# Reviewing a minibinder against a Bacillaceae NUDIX protein

The binder covered a surface made largely of loops, where acidic side chains lay among tyrosines, on a NUDIX domain-containing protein from Bacillaceae. It was a 66-residue minibinder that met this surface with two helices. All structures and binding effects here were computed, and however plausible, none was measured.

Target sequence: MGYLKQKVLAYIIREKHGKQELLVHGHRDYPEAGLQVPAGTAEAGEPLEQALFREIQEETGITDVQLLEKLEVYSYFNEYRNEVQERHVFLLRIIEKLPERWDHIVEGDGEDEGLVFICSWLPIEGLQLSGEMGKSLKLIQAARFRG

Starting binder: MTELEKLDILSDFVKKGRQSAKNLKKALKESGNPEDAEIIAILKKMLHAFSIAGMAIDKAKEELEQ

Predicted complex (target, then binder):
Amino acid sequence: MGYLKQKVLAYIIREKHGKQELLVHGHRDYPEAGLQVPAGTAEAGEPLEQALFREIQEETGITDVQLLEKLEVYSYFNEYRNEVQERHVFLLRIIEKLPERWDHIVEGDGEDEGLVFICSWLPIEGLQLSGEMGKSLKLIQAARFRG
Amino acid sequence: MTELEKLDILSDFVKKGRQSAKNLKKALKESGNPEDAEIIAILKKMLHAFSIAGMAIDKAKEELEQ
């Protein structure tokens, strides 16, 4: 059994021409890592929403985004990190205007600092994300139909 | 040897290597010796590489299970 970590995941959506798209990133120098959403571990004593906005800013540069709701909490065992991640998935809506694609040098003092993320928008339907990060995507579409 | 057995060996290697690099980096940062700055930078690069390798291995294992 590994260590328990509280991890926040950001599902940032926008609407463009009536379609919902999700903010994803790849790694410029390591395409084999696949696509992910902004995510990171909450620091000791850090409220989860604070960690969420901090990780979004560090990994994408986005500072003006609206938190809508928490979609899910699920456990994920990361074998190579030897840790259990308690993943808190949040749904957010973009407020500022952003490019269709941009590079961002990851900030902060975490393990990913200095990597270059390539941020872009992809349709949610059929989207495949690394490390089970897409597990809660179905909850976005269910909420849309309810509402 | 199956493909999954090969990937499990690689995952174990990455796990152990990552933990060793992380432990050393933590100890050096806690000591605060400025002469360790270059080693800490190397360890950071190693942790990047272990994380990327781990994600690639996990993706390969997920594909075998389909």
């Amino acid at each position: 059994m590994g260590y328990l970590k509280q991890k926040v995941l950001a599902y940032i959506i926008r609407e463009k021409h009536g379609k919902q798209e999700l903010l994803v990133h790849g790694h410029r120098d390591y395409p084999e890592a696949g696509l992910q959403v902004p995510a990171g571990t909450a620091e000791a004593g850090e409220p989860l929403e604070q960690a969420l906005f901090r990780e979004i800013q560090e990994e994408t540069g986005i500072t003006d985004v609206q938190l809508l709701e928490k979609l899910e909490v699920y456990s994920y065992f990361n074998e190579y990190r030897n840790e259990v991640q308690e993943r808190h998935v949040f749904l957010l809506r973009i407020i500022e205007k952003l490019p269709e694609r941009w590079d961002h040098i990851v900030e902060g003092d975490g393990e990913d600092e200095g990597l270059v993320f390539i941020c872009s928008w992809l349709p949610i339907e059929g989207l495949q994300l690394s490390g089970e990060m897409g597990k809660s995507l179905k909850l976005i579409q269910a909420a849309r139909f309810r509402g | 040897m199956t493909e999954l057995e090969k990937l499990d060996i690689l995952s174990d290697f990455v796990k152990k290597g990552r933990q060793s690099a992380k432990n050393l980096k933590k100890a050096l940062k806690e000591s605060g010796n400025p002469e360790d700055a270059e080693i800490i930078a190397i360890l950071k690069k190693m942790l990047h590489a272990f994380s990327i390798a781990g994600m690639a291995i996990d993706k390969a294992k997920e594909e075998l299970e389909q």

Each design applied swaps to the baseline, the best binder up to that point. Swapped residues always belong to the binder, and their contact partners to the target.

## 1. Lys22Asn/Gly54Ser/Met55Ile/Lys61Tyr

Lys22, on the first helix, grazed target Glu111. On the second, Gly54 brushed Tyr80, Met55 rested against target Ala33 and Tyr80, and Lys61 formed a salt bridge with Glu79. Predicted affinity worsened, and no reliable bound structure emerged. Losing the salt bridge or the flexible methionine may have mattered, but the swaps could not be separated.

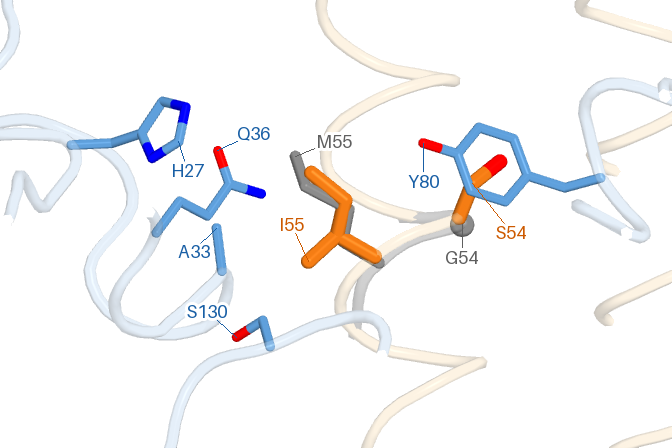
Met55Ile and Gly54Ser overlaid on the earlier pose near target Ala33 and Tyr80, with old side chains gray, new ones orange and target residues blue. Each close-up shows one of several predicted models, with close polar atoms joined by dashes; the text follows the consensus of the predictions, so the two can differ.

## 2. Lys15Ile

Lys15, on the first helix, lay against target Tyr80 and Asn82. The swap pushed predicted binding downward. Isoleucine kept those contacts and added Glu79, so the contacts did not explain the decline.

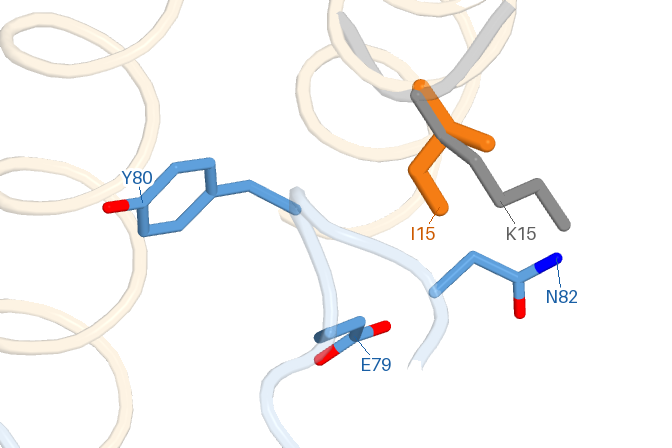
Lys15Ile beside target Glu79, Tyr80 and Asn82.

## 3. Ser11Glu/Lys15Arg/Arg18Tyr/Lys22Arg

Along the first helix, Ser11 skimmed target Glu79 and Tyr80, Lys15 met Tyr80 and Asn82, and Lys22 grazed Glu111. Arg18 leaned on Tyr80 and Arg81 and paired with Glu111. Following these swaps, the modelled complex showed impaired binding.

Arg15 kept the lysine's contacts, while Tyr18 hydrogen-bonded to Arg81 and Glu111. Glu11 bonded to the Tyr80 backbone but approached Glu79, and Arg22 paired with Glu83 but neared target Lys5. These like-charge encounters and the lost Arg18 salt bridge may have outweighed the gains.

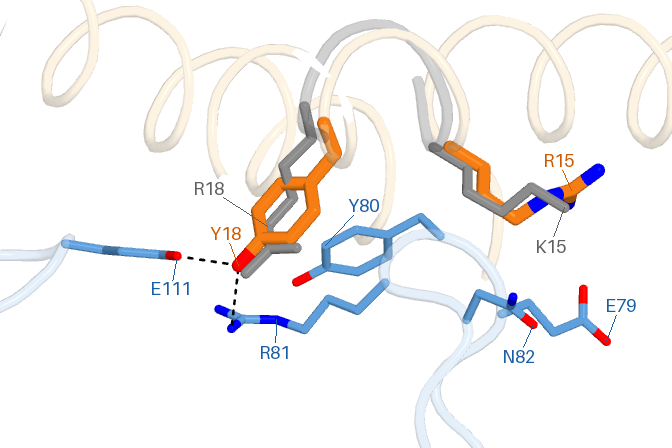
Arg18Tyr and Lys15Arg with target Tyr80, Arg81, Asn82 and Glu111.

## 4. Val14Pro/Ile52Leu/Ala56Glu/Lys61Tyr

Val14 sat against target Tyr80, and Ile52 against target His27, Tyr30 and Glu32. Ala56 just reached that same Glu32, and Lys61 paired with Glu79. With these swaps, expected affinity fell sharply and the binder could not be placed reliably. Proline disrupts helices, and Glu56 would face another acid, so there were several possible causes.

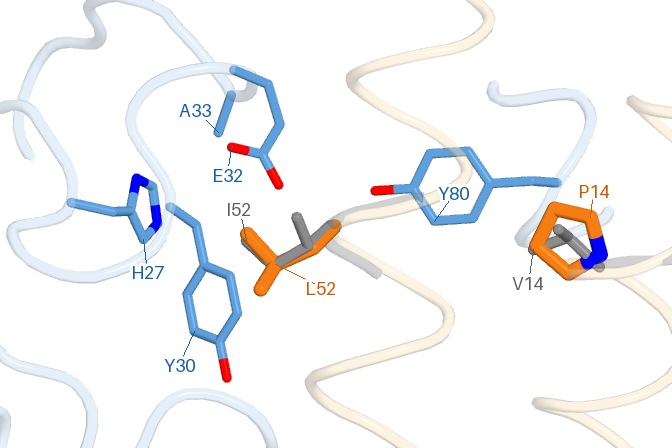
Ile52Leu and Val14Pro overlaid on the earlier pose near target His27, Tyr30, Glu32 and Tyr80.

## 5. Ala56Tyr

Ala56, on the second helix, made only glancing contact with target Glu32. The predicted effect was strongly unfavorable, leaving no trustworthy complex. The alanine's light contact probably concealed a tight space that could not hold an aromatic ring.

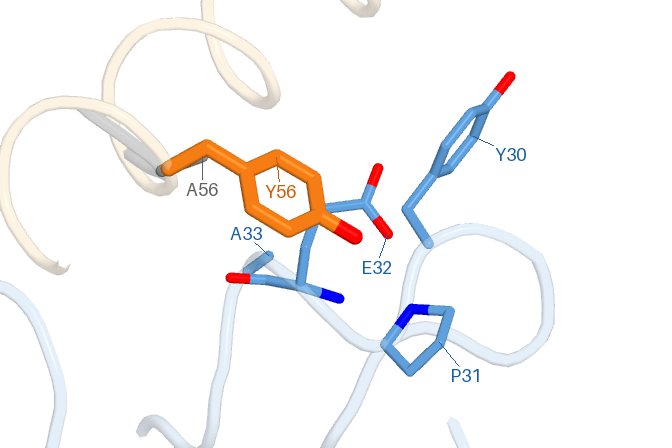
Ala56Tyr overlaid on the earlier pose beside target Tyr30, Pro31, Glu32 and Ala33.

## 6. Val14Arg

Val14 gave the first helix a compact, nonpolar contact with target Tyr80. Computed affinity worsened greatly, and the binding mode became uncertain. A long, charged arginine probably fitted poorly here, especially with target Arg81 nearby.

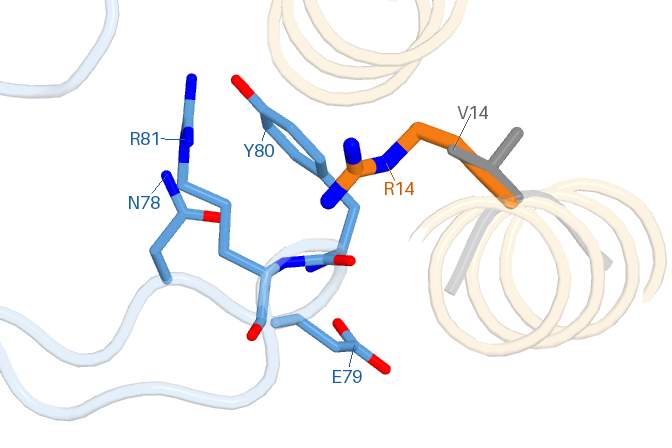
Val14Arg overlaid on the earlier pose near target Glu79, Tyr80 and Arg81.

## 7. Lys44Arg/Phe50Glu/Ile52Ser/Ala56Arg

On the second helix, Lys44 formed a salt bridge with target Glu113 and Phe50 brushed Tyr80. Ile52 covered target His27, Tyr30 and Glu32, with Ala56 at the edge of Glu32. Together the swaps drove predicted binding far downward, with no dependable structure. Stripping away nonpolar side chains and crowding position 56 were both plausible causes.

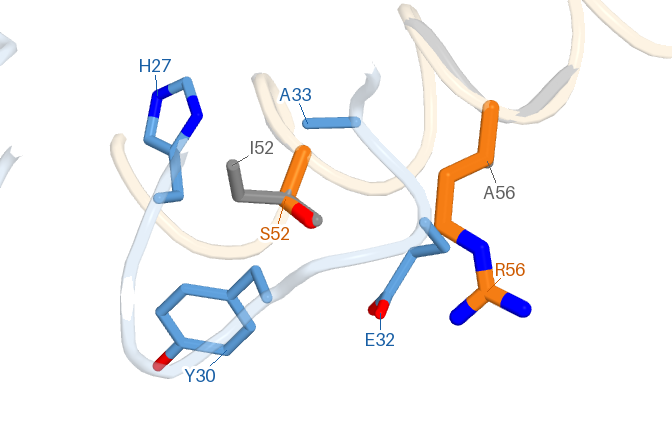
Ile52Ser and Ala56Arg overlaid on the earlier pose near target His27, Tyr30, Glu32 and Ala33.

## 8. Glu65Gln

Glu65, near the end of the second helix, had no lasting target contact. Following the swap, modelled binding improved, and this design became the baseline. Gln65 made no lasting contact either, so contacts did not explain the gain. Removing a negative charge may have suited the acidic site from a distance.

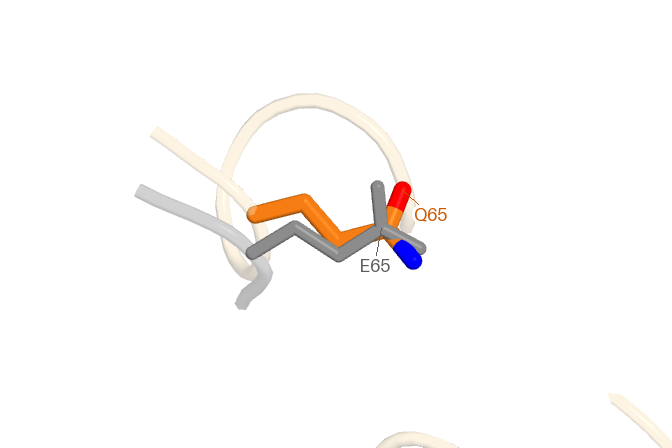
Glu65Gln, with no target residue close enough to be drawn.

## 9. Ser51Asp

Ser51, midway along the second helix, lightly touched target Tyr80, Arg81 and Asp112. With aspartate there, expected affinity fell steeply. Asp51 formed a salt bridge with Arg81 but sat near the like charge of Glu111. Binder Met55 lost Tyr80, Ala56 lost target Glu32, and Glu62 lost a bond to the Gly131 backbone. In this setting, the new pairing apparently came at the expense of the fit farther along the helix.

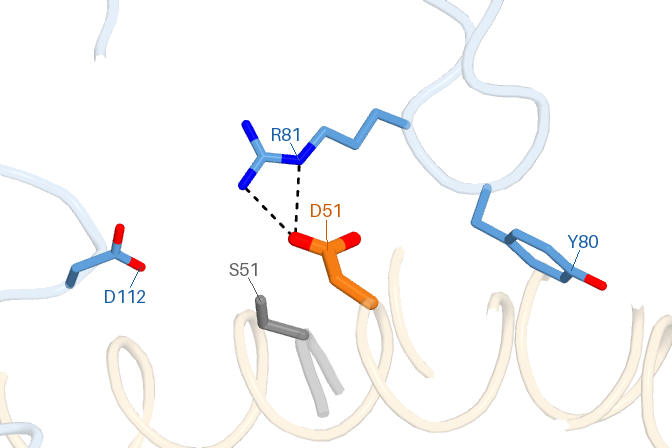
Ser51Asp with target Tyr80, Arg81 and Asp112.

## 10. Ala49Leu

Ala49, on the second helix, had no persistent partner on the target. The predicted effect was favorable, and Leu49 joined Gln65 in the baseline. Leucine reached target Tyr30, probably burying ring surface that alanine was too short to cover. The gain came even though binder Val14 lost contact with Tyr80.

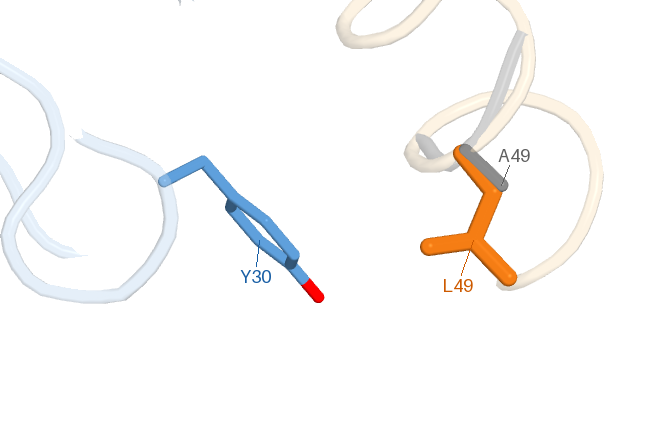
Ala49Leu beside target Tyr30.

## 11. Arg18Tyr/Lys44Phe/Ser51Asp/Glu62Lys

Arg18 and Lys44 formed salt bridges with target Glu111 and Glu113, respectively. Ser51 skimmed Tyr80, Arg81 and Glu111, and Glu62 bonded to the Gly131 backbone. Predicted affinity worsened greatly.

Tyr18 still lay against Tyr80 and Arg81, but Phe44 found no stable partner and Lys62 only grazed Glu132. New salt bridges from Asp51 to Arg81 and from binder Lys15 to Glu79 apparently could not replace the hold on the acidic loop containing Glu111 and Glu113.

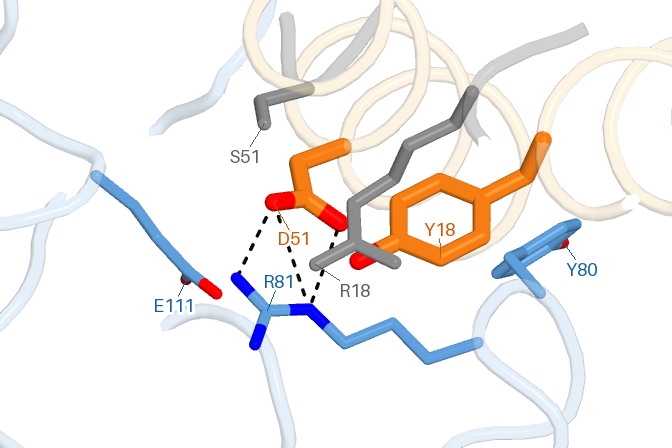
Arg18Tyr and Ser51Asp with target Tyr80, Arg81 and Glu111.

## 12. His48Met

His48, on the second helix, hydrogen-bonded to the backbone of target Glu111 and Glu113 and touched Leu115. The swap left predicted binding about where it was, and the baseline stood. Met48 nestled against Glu111 and Leu115, while binder Ser51 gained hydrogen bonds to Arg81 and Glu111. These contacts may have offset the lost backbone bonds.

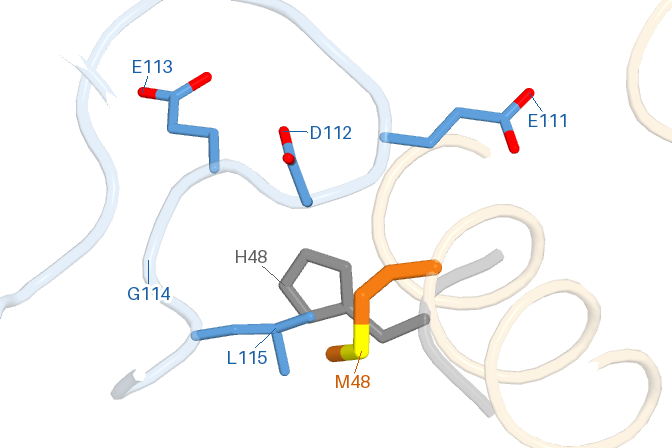
His48Met beside target Glu111, Glu113 and Leu115.

## 13. Lys44Ser

Lys44 lay along target Glu113 and paired with its charge. Following the swap, modelled binding was severely impaired. Ser44 made no sustained contact, and small gains elsewhere at Tyr80 and Glu111 did not compensate. This single swap suggested that the acidic loop needed lysine's reach and positive charge.

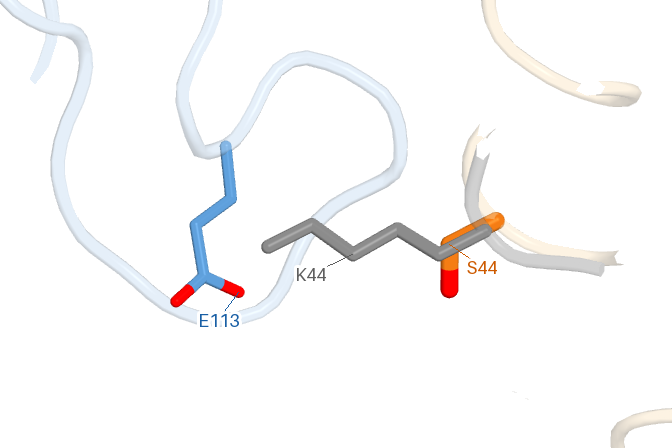
Lys44Ser with target Glu113.

## 14. Lys15His/Lys22Arg/Met55Gln/Lys59Phe

Lys15 met target Tyr80 and Asn82, and Lys22 by now paired with Glu111. Met55 touched target His27, Ala33 and Tyr80, while Lys59 rested on target Gly34. With these swaps, expected affinity dropped sharply and no convincing complex was found. A polar group at 55 or a rigid ring at 59 may have fitted badly, though neither was tested alone.

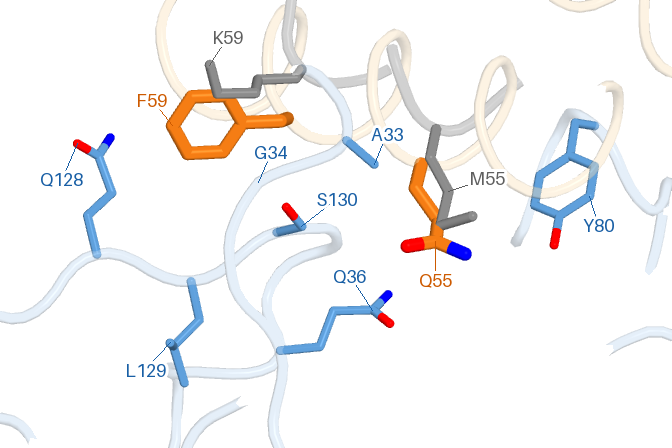
Met55Gln and Lys59Phe near target Ala33, Gly34, Tyr80 and Ser130.

## 15. Ser51Val

Ser51 sat lightly against target Tyr80, Arg81 and Glu111. The predicted effect was strongly unfavorable, although Val51 made closer contact with Tyr80 and Glu111. A branched, nonpolar side chain probably suited these charged surroundings poorly, and valine is also a weak helix former.

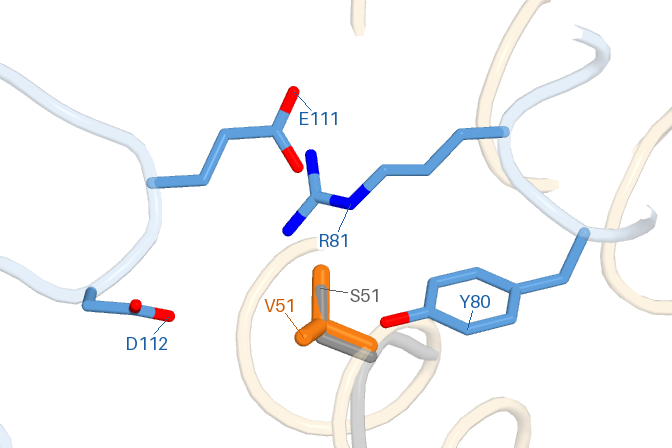
Ser51Val among target Tyr80, Arg81, Glu111 and Asp112.

## 16. Lys15Ile/His48Met/Ser51Asp/Lys59Asn

Lys15 touched target Tyr80 and Asn82, and His48 met Leu115 and the backbone of the acidic loop. Ser51 skimmed Tyr80, Arg81 and Glu111, and Lys59 rested on target Gly34. Predicted affinity improved, and all four swaps entered the baseline.

Ile15 lay against Glu79 and Tyr80, Met48 kept Leu115, and Asp51 paired with Arg81 while remaining near Glu111. Asn59 hydrogen-bonded to target Ser130 and the backbone of target Glu32 and Ala33. Binder Ser11 and Val14 also engaged Tyr80.

Individually, Ile15 and Asp51 had lowered predicted binding on earlier baselines, and Met48 had been neutral. Asn59 was therefore an appealing explanation, but it was never isolated, and the swaps may have depended on one another or on Leu49.

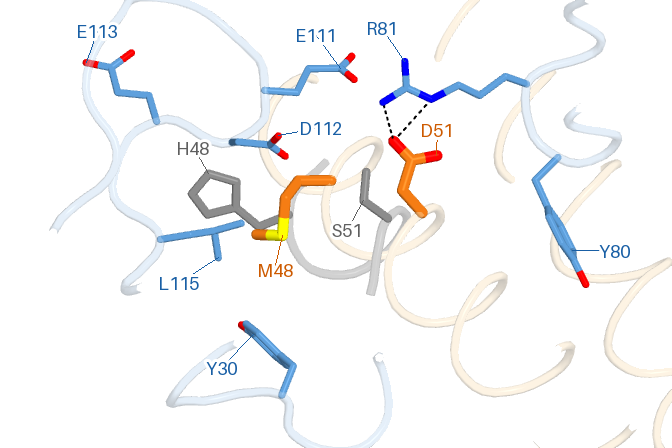
His48Met and Ser51Asp with target Arg81, Glu111, Glu113 and Leu115.

## 17. Ile15Arg/Arg18Gln/Leu49Tyr/Glu62Gln

Ile15 lay against target Glu79 and Tyr80, and Arg18 met Tyr80 and Arg81 while pairing with Glu111. Leu49 covered target Tyr30, and Glu62 had no regular partner. The swaps pushed computed binding far downward.

Arg15 touched Tyr80 and Asn82, and Gln62 bonded to the Leu129 backbone. However, Gln18 lost the salt bridge, Tyr49 only brushed target Tyr30, and binder Ser11 and Asp58 lost their hydrogen bonds to Tyr80. A looser hold on both tyrosines and Glu111 probably contributed.

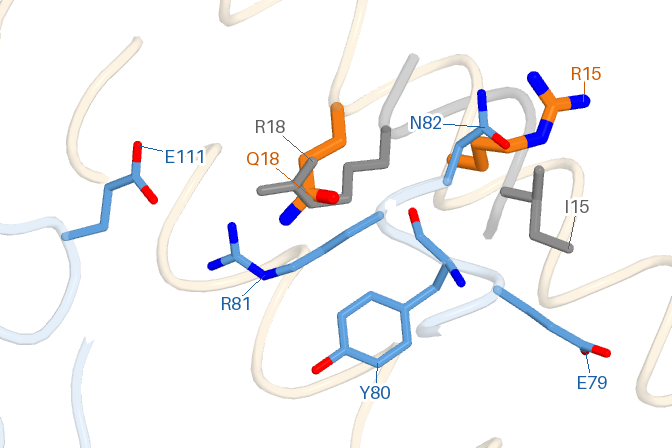
Ile15Arg and Arg18Gln with target Glu79, Tyr80, Arg81, Asn82 and Glu111.

## 18. Ile15Leu/Arg18Ile/Lys44Tyr/Asn59Leu

Ile15 touched target Glu79 and Tyr80, and Arg18 paired with Glu111. Lys44 paired with Glu113 and bonded to the backbone of Asp109 and Gly110, while Asn59 bonded to target Glu32, Ala33 and Ser130. Following the swaps, predicted binding was severely impaired, with no credible placement of the binder. The replacements could form neither those salt bridges nor the asparagine's hydrogen bonds, which likely explained the loss.

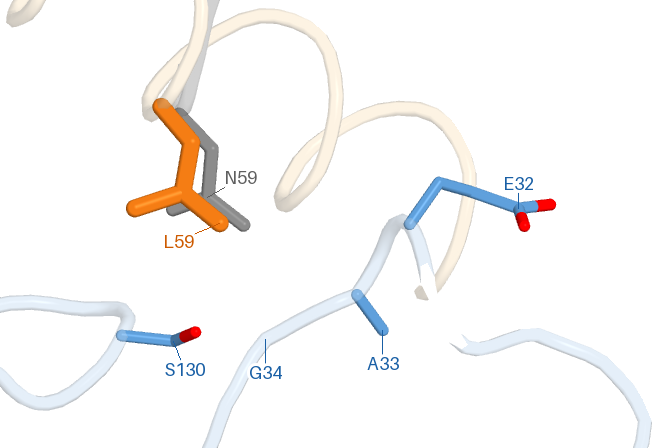
Asn59Leu near target Glu32, Ala33, Gly34 and Ser130.

## What the target wants from a binder

Design 16 was the best overall, carrying Lys15Ile/His48Met/Ala49Leu/Ser51Asp/Lys59Asn/Glu65Gln. It was predicted to bind far better than the start, with a confidently modelled interface.

Final binder: MTELEKLDILSDFVIKGRQSAKNLKKALKESGNPEDAEIIAILKKMLMLFDIAGMAIDNAKEELQQ

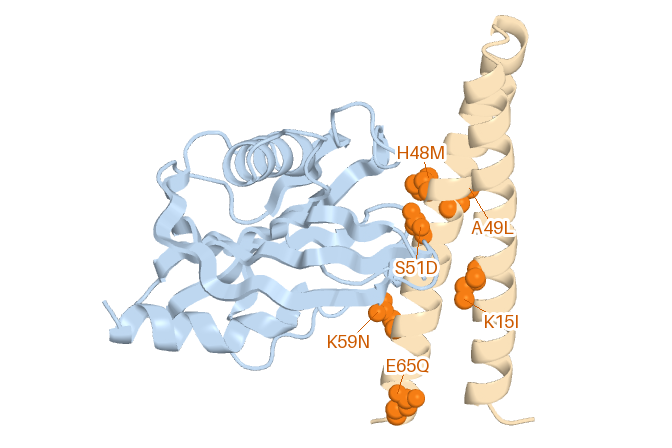
The final complex, with the target pale blue, the binder pale orange and side chains that differ from the start as orange spheres.

The predictions favored long, positive side chains facing the target's acidic loop: Lys44 for Glu113 and Arg18 for Glu111. The evidence was firmer for Lys44, since Arg18 was only replaced alongside other swaps. Target Tyr80 was served by compact, nonpolar Val14, with Ile15 beside it and hydrogen bonds from binder Ser11 and Asp58.

On the second helix, the predictions favored Leu49 against target Tyr30, and the best design kept nonpolar Ile52 against target His27 and Tyr30 and Met55 against target Ala33. Position 48 accepted histidine or methionine beside Leu115, and neutral glutamine was preferred to glutamate at 65. Asn59, bonding to the target's backbone and Ser130, and Asp51, pairing with Arg81, were supported only as part of the design 16 combination.

The predictions argued against bulk at 56, arginine at 14, valine at 51, aspartate introduced alone at 51, and giving up the lysine at 44.